The target is gamma-glutamyl-gamma-aminobutyrate hydrolase. Its binding site is made largely of loops, which offer exposed backbone at A83 to T87, an acidic side chain at D143, and nonpolar surface around V179, F181 and the helical residue F151.

Target sequence: MALKKPVIGVIACERIVEGEPAQAVKHRYLEAVEQHAQAVPMVIPTNQDQDNAAAIVERLDALLLTGSGSNIEPRRYGSDSPAMAPTDPGRDTFGAALIHAAITAGKPVFGICRGLQEINVALGGTLRDMRAQRGADLHHAPDGANLEDTFAHGHDIEVAPGSVLQRFASATALKVNSVHFQTIDRLGEGLVANATGPSGVIEAISALKTPAPVFAVQWHPEWQPEGRPHDLAFWKYLGEVARANYLPAPGSETT

Starting minibinder, 64 residues: MSPEDMAIVNRLMARLQHQDDSVLRKVIKILDAIYKAFKGDPEKESIAGMAKMLGKIIYYYLIL

The two are predicted to dock like this:
């Protein structure tokens, strides 16, 4: 008898479709969940009551926070700086609620790019915005890039010894793509850096003392991962921890 | 770019993010044309810089 596939919740973003607000997830995230994590993707809309987060999480085997071109509003990490457009207040509110509910319920939480930033902020960390700085282009594609060139632009990262990333990627250094305007300023409670890139940018994080794994990367493992073993390993790891919900734990009396 | 220039870019993007993808793609083309017209001109550095930055912000909004 085959085991059921795990269900991985994938948070959406608000977008405008023909003048109407809509909830969207790029296909590449859903395809990676299905094909590389061997799981069932379930899209989670953010235009709902944050009190629904616990009920949603109860039905999930893991939570994935995708990348997005929108920014977290600075007031969410205690900054009085102006909000930097584009913003997504519904995702800020509901994303935080989902993260906290998933940690409380002992469900794995993974993040990509903006999702890394959301996890960091949800646990009390801060961000800085690189767009106003002359060095902002270090983490962006060259001018005139198409999708392929945009995601081909990248840099080396140093993998922290003993980190979760080192264990599943089996590497001390990696080359990763880079498409983001914000970065971690201060780590949230219980988070540790798993990798650093140019200018000391934190490129991956994990949680030390959560009931289930919390792991996130600043790069885009969903972009054509087939040619990069470390990106395939990211999805495999997500699928493995999500599947733990289907395997009976040894009973305490059978120790 | 100056804090004043970034504030202008931010206000423009705050309005633009409420437009659908087809409008945003046209805006990118206009910004690219503005950037190409003014890049390398010391008297137009501010305009070129704002066009470049706003274009990148919109493009990443569309693709991420």
């Amino acid at each position: 008898m085959a085991l059921k596939k795990p269900v991985i919740g994938v948070i959406a973003c608000e977008r405008i479709v023909e003048g109407e607000p809509a909830q969207a997830v790029k296909h590449r995230y859903l395809e990676a969940v299905e094909q590389h994590a061997q799981a069932v993707p379930m899209v989670i809309p953010t235009n709902q009551d944050q009190d629904n987060a616990a009920a949603i999480v109860e039905r999930l085997d893991a939570l994935l926070l995708t990348g997005s071109g929108s920014n977290i509003e600075p007031r969410r990490y205690g900054s009085d700086s102006p909000a930097m457009a584009p913003t997504d207040p519904g995702r800020d509110t509901f994303g935080a609620a989902l993260i906290h509910a998933a940690i409380t319920a002992g469900k794995p939480v993974f993040g990509i790019c903006r999702g890394l930033q959301e996890i960091n902020v949800a646990l009390g960390g801060t961000l800085r915005d690189m767009r106003a700085q002359r060095g902002a282009d270090l983490h962006h594609a060259p001018d005139g890039a198409n999708l392929e060139d945009t995601f081909a632009h990248g840099h080396d990262i140093e993998v922290a010894p003993g980190s979760v990333l080192q264990r599943f990627a089996s590497a001390t250094a990696l080359k990763v793509n880079s498409v983001h305007f914000q970065t971690i300023d201060r780590l949230g409670e219980g988070l540790v850096a798993n990798a650093t890139g140019p200018s000391g940018v934190i490129e991956a994080i994990s949680a030390l003392k959560t009931p289930a794994p919390v792991f996130a990367v600043q790069w885009h493992p969903e972009w054509q991962p087939e040619g990069r073993p470390h990106d395939l390993a990211f999805w495999k790891y997500l699928g493995e921890v999500a599947r733990a919900n289907y395997l009976p734990a040894p009973g305490s009396e059978t120790t | 770019m100056s804090p004043e220039d970034m504030a202008i870019v931010n206000r423009l993007m705050a309005r633009l993010q409420h437009q659908d993808d087809s409008v945003l793609r046209k805006v990118i083309k206009i910004l690219d044309a503005i950037y190409k017209a003014f890049k390398g001109d010391p008297e137009k550095e501010s305009i070129a810089g704002m066009a470049k930055m706003l274009g990148k912000i919109i493009y990443y909004y569309l693709i991420l």

The binder's first helix lies along the target's A83 to T87 loop, while its third helix and C-terminus supply most of the other contacts. All structures here, and all gains, losses and unchanged outcomes, are computed rather than measured. Each trial is compared with the working design, the best variant up to that point.

What does D20E/D21A/L64K do to the starting design? Predicted affinity decreases sharply, and no reliable bound structure emerges. Binder D21 had formed a salt bridge with target R15, and binder L64 had nestled against target F151, V179 and H220. Removing an ion pair and putting a charge in a largely nonpolar recess could both contribute.

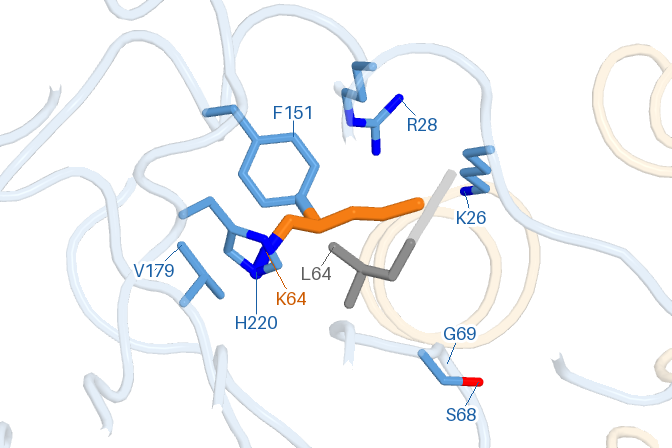
L64K is shown near target F151, V179 and H220, with the old side chain gray, the new one orange and target residues blue. Each close-up shows one of several predicted models, with close polar atoms joined by dashes; the description keeps to bonds found in a majority of the models.

How does Y59N/Y60T/L62D fare in the third helix? It is predicted to be severely damaging, leaving the binder's placement uncertain. The two tyrosines had hydrogen-bonded to the target backbone between A141 and L147 and covered target T150, V179 and F181. Shorter side chains may not span that surface, though the new charge at binder position 62 could also matter.

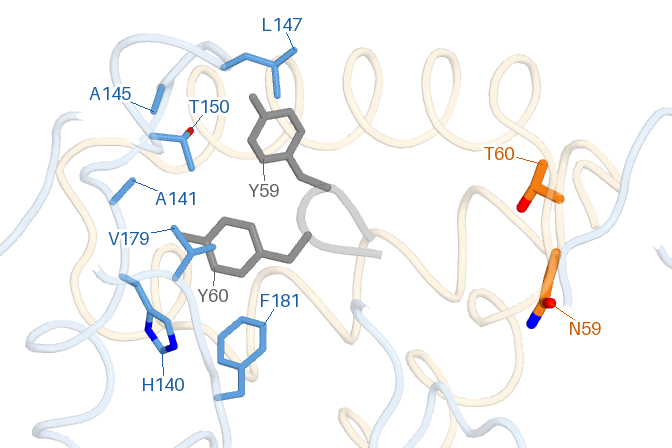
Y60T and Y59N are overlaid on the working design's pose, beside target A141, T150 and F181.

What follows from Q17I/M53W? The pair is predicted to be tolerated, without gain, and is not kept. Binder I17 still touches target P86 but cannot make glutamine's hydrogen bond to the T87 backbone. Binder W53 stays against target R131 and also reaches F181, so small gains and losses may cancel.

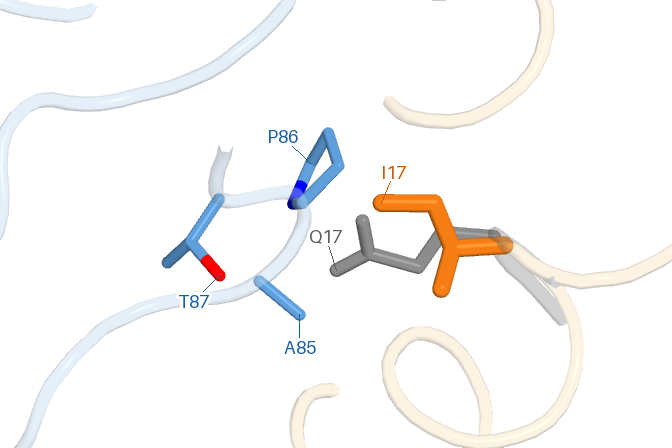
Q17I is shown with target A85, P86 and T87.

What about N10I/Q17L in the first helix? The calculation strongly disfavors it and gives no dependable complex. Both swaps remove amides that had hydrogen-bonded to the target backbone, at A83, A85 and T87. Losing both anchors together may be the difficulty, since the previous trial gives up one without net harm.

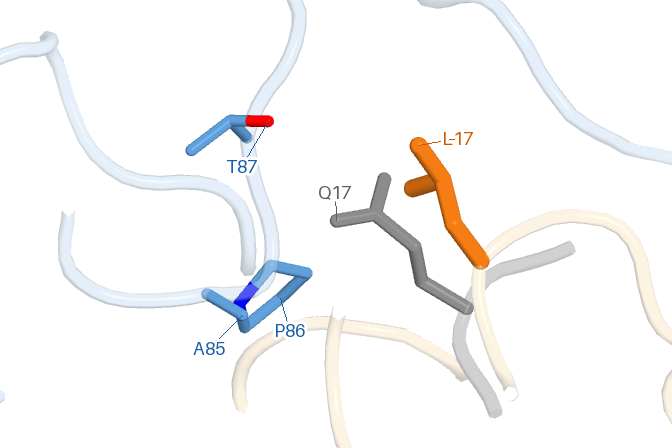
Q17L is overlaid on the working design's pose, beside target A85, P86 and T87.

How does the interface respond to N10S/I57T/Y61D? The modelled interface deteriorates. Binder S10 preserves asparagine's contacts, but T57 leaves target F181 for P86. Binder D61 gains a salt bridge with target R15 while losing the ring's contact with G69. The new ion pair seemingly cannot repay the lost nonpolar packing.

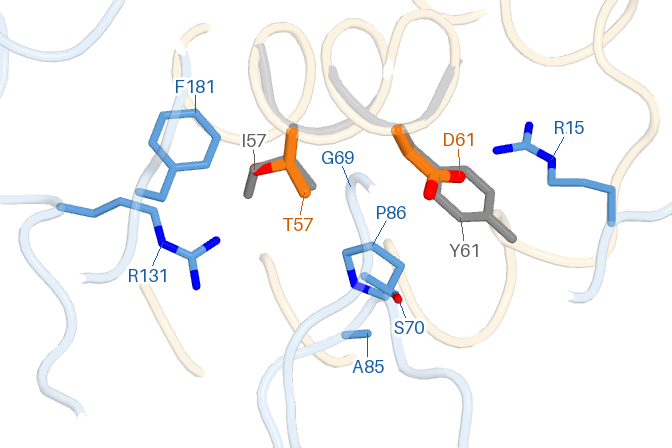
Y61D and I57T appear among target R15, G69, P86 and F181.

Does N10I/A14I/Y59V change the picture? Predicted affinity is about the same, and the working design stands. Binder I10 loses its hydrogen bonds but stays on target M84, position 14 still only grazes target A85, and V59 gives up tyrosine's bonds to the target backbone. The contacts do not explain why this costs so little. N10I is evidently tolerable in this combination, where Q17 remains.

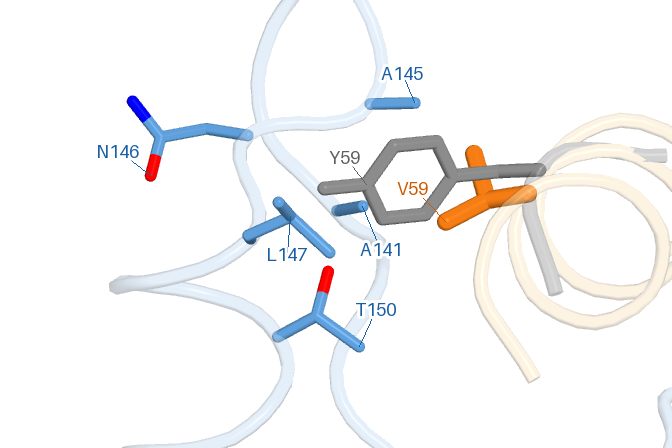
Y59V is shown facing target A145, N146, L147 and T150.

What happens with D20Q/Y60Q? The modelled interface improves, and both swaps enter the working design. Binder Q60 retains tyrosine's neighbors and its hydrogen bond to the target A141 backbone, and now rests against A141 too. A flexible amide may suit this partly polar spot. In the binder's loop, Q20 bonds to the target G19 backbone, so neither swap can take sole credit.

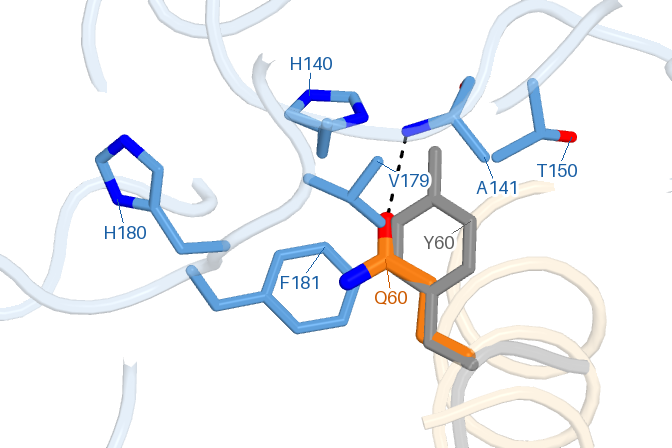
Y60Q is shown among target H140, A141, V179 and F181.

What does Y59W do on its own? Predicted affinity increases, and the swap is carried forward. Tyrosine had hydrogen-bonded to the backbone of target A145, N146 and L147. Tryptophan instead lies against those residues and hydrogen-bonds to T150. Its broader ring probably covers this patch better, and the earlier tolerance of valine also suggests that tyrosine's bonds are dispensable.

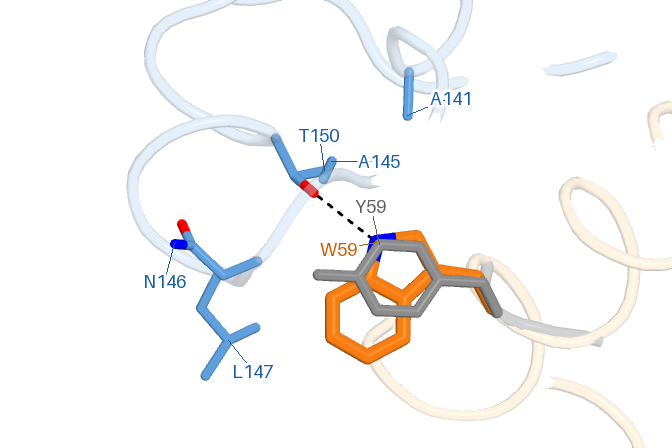
Y59W appears beside target A145, N146, L147 and T150.

How is M6Y/Q20Y received? It is predicted to be highly damaging, with no trustworthy bound arrangement. Binder M6 had leaned on target R131, while Q20 lay along target I16, E18 and G19. Rigid rings may fit poorly where flexible chains had served, but either swap could be responsible.

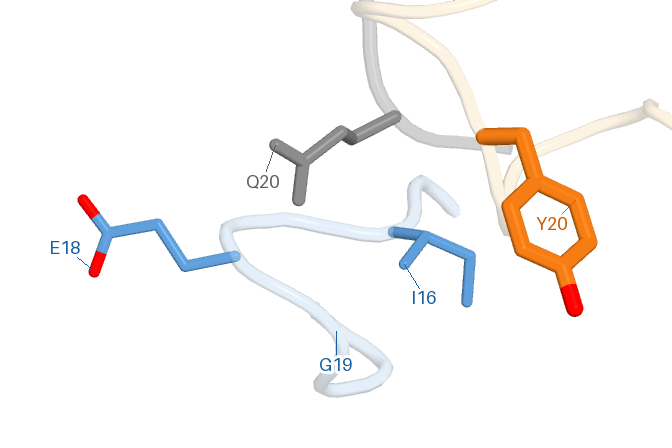
Q20Y is shown with target I16, E18 and G19.

What comes of I63D/L64S at the C-terminus? Predicted affinity decreases steeply, and the binder cannot be placed with confidence. Binder I63 had contacted target L147 and F151, with L64 filling the adjacent recess. An acid and a small polar side chain would presumably leave this hydrophobic surface poorly covered.

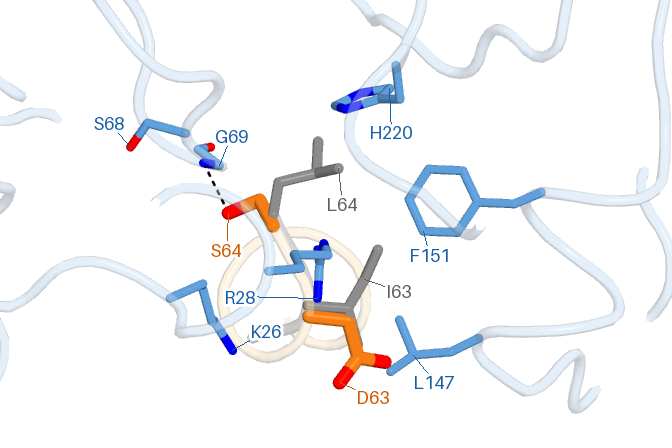
L64S and I63D appear near target L147, F151 and H220.

Where does M13V/Y61W lead? It is disfavored by the calculation. Binder V13 still meets target A85 and P86, and W61 keeps tyrosine's partners while adding target S70. These contacts offer no clear reason for the decline.

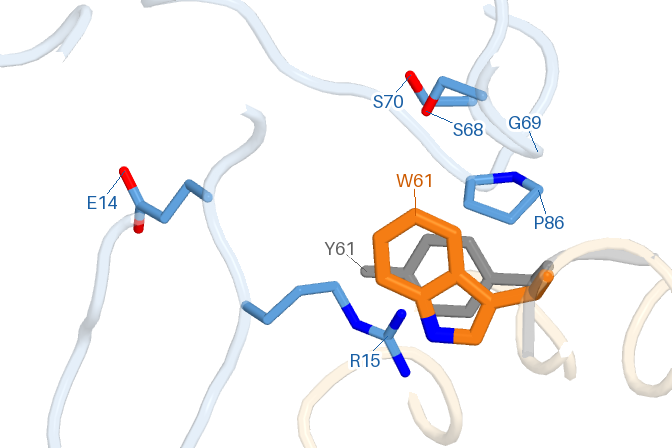
Y61W is shown among target R15, G69, S70 and P86.

What is the effect of R15E/Q20D/K52R in the binder? It is predicted to be advantageous, and all three swaps join the working design. Binder R52 forms salt bridges with target D137 and D143, where lysine reached only D143. Nearby, binder K56 gains links to target D137 and the A141 backbone. Position 20 returns to aspartate and keeps its bonds to the target E18 and G19 backbone, while binder E15 makes no lasting contact. Better charge pairing is a plausible cause, though no swap is isolated.

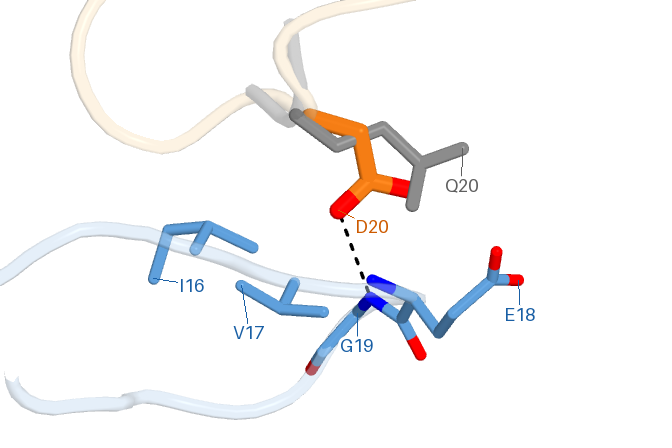
Q20D is shown alongside target I16, V17, E18 and G19.

How much difference does K56S make? It is predicted to be tolerated, with no real change, so the working design keeps lysine. Serine loses the salt bridges to target D137 and D143 and the bond to A141. Those interactions may be worth little more than the cost of stripping water from the charges.

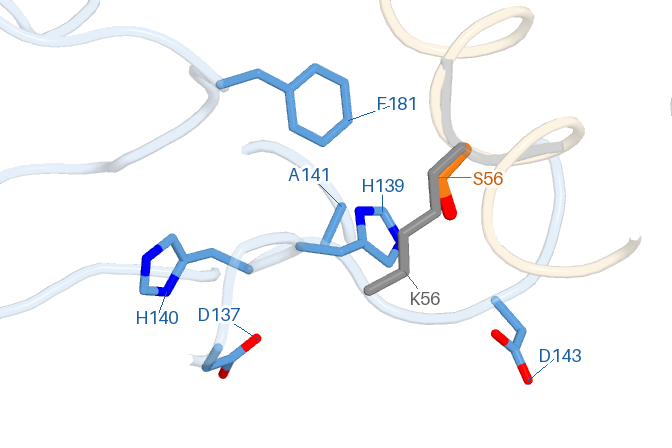
K56S appears with target D137, A141, D143 and F181.

What does I57L bring? Predicted affinity decreases. Isoleucine had touched both target R131 and F181, whereas leucine keeps only F181, and binder K56 loses its bridge to target D137. Since the two side chains are isomers, the position of the branch probably matters to the fit.

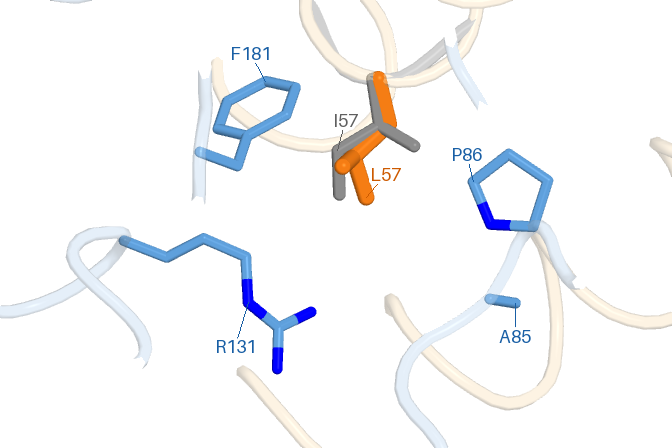
I57L is shown near target R131 and F181.

And I57R at the same position? The modelled interface deteriorates greatly. Arginine reaches target M84 and bonds to the A85 backbone, but brings a positive charge close to target R131. Binder R52 also loses both salt bridges. Repulsion and the disturbance nearby likely outweigh the added contacts.

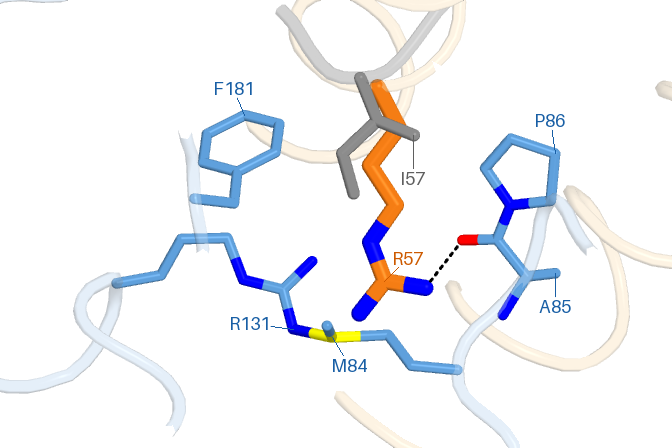
I57R is shown among target M84, A85, R131 and F181.

How does M13Y/D21A/I63L turn out? It is heavily disfavored by the calculation, which settles on no reliable complex. The swaps alter side chains that had rested on target P86 and F151 and remove the salt bridge to target R15. Both trials containing D21A fare very poorly, which suggests a role for that bridge without proving it.

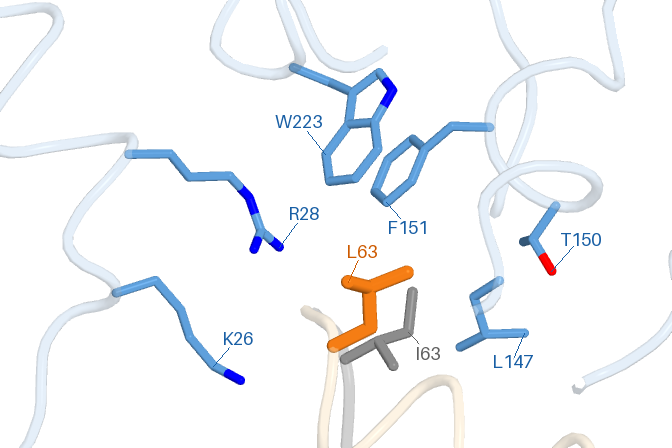
I63L appears beside target R28, L147 and F151.

The best design overall carries R15E/K52R/Y59W/Y60Q, and its predicted interface is confidently modelled and far better than that of the start.

Final sequence: MSPEDMAIVNRLMAELQHQDDSVLRKVIKILDAIYKAFKGDPEKESIAGMARMLGKIIWQYLIL

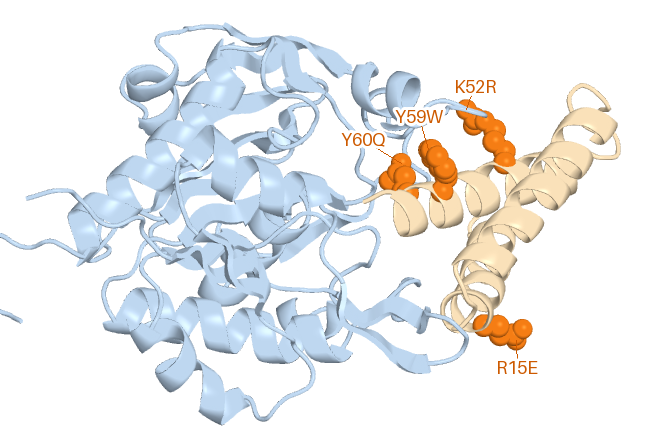
The whole final complex is shown with the target pale blue, the binder pale orange and the side chains that differ from the start as orange spheres.

The predictions favor an interface carried by the binder's third helix and C-terminus. The clearest evidence, from single swaps, supports tryptophan at 59 against target A145 to T150 and isoleucine at 57 against target R131 and F181. Combined swaps suggest that the binder also does best with glutamine at 60, tyrosine at 61, hydrophobic residues at 63 and 64, arginine at 52 facing target D137 and D143, and an acid at 21 facing target R15. Binder K56 is replaceable, and either N10 or Q17 can lose its amide in some combinations.

The calculations argue against leucine and especially arginine at 57. With less certainty, they also disfavor charged or polar residues at the C-terminus, paired tyrosines at 6 and 20, and removing the amides at 10 and 17 together.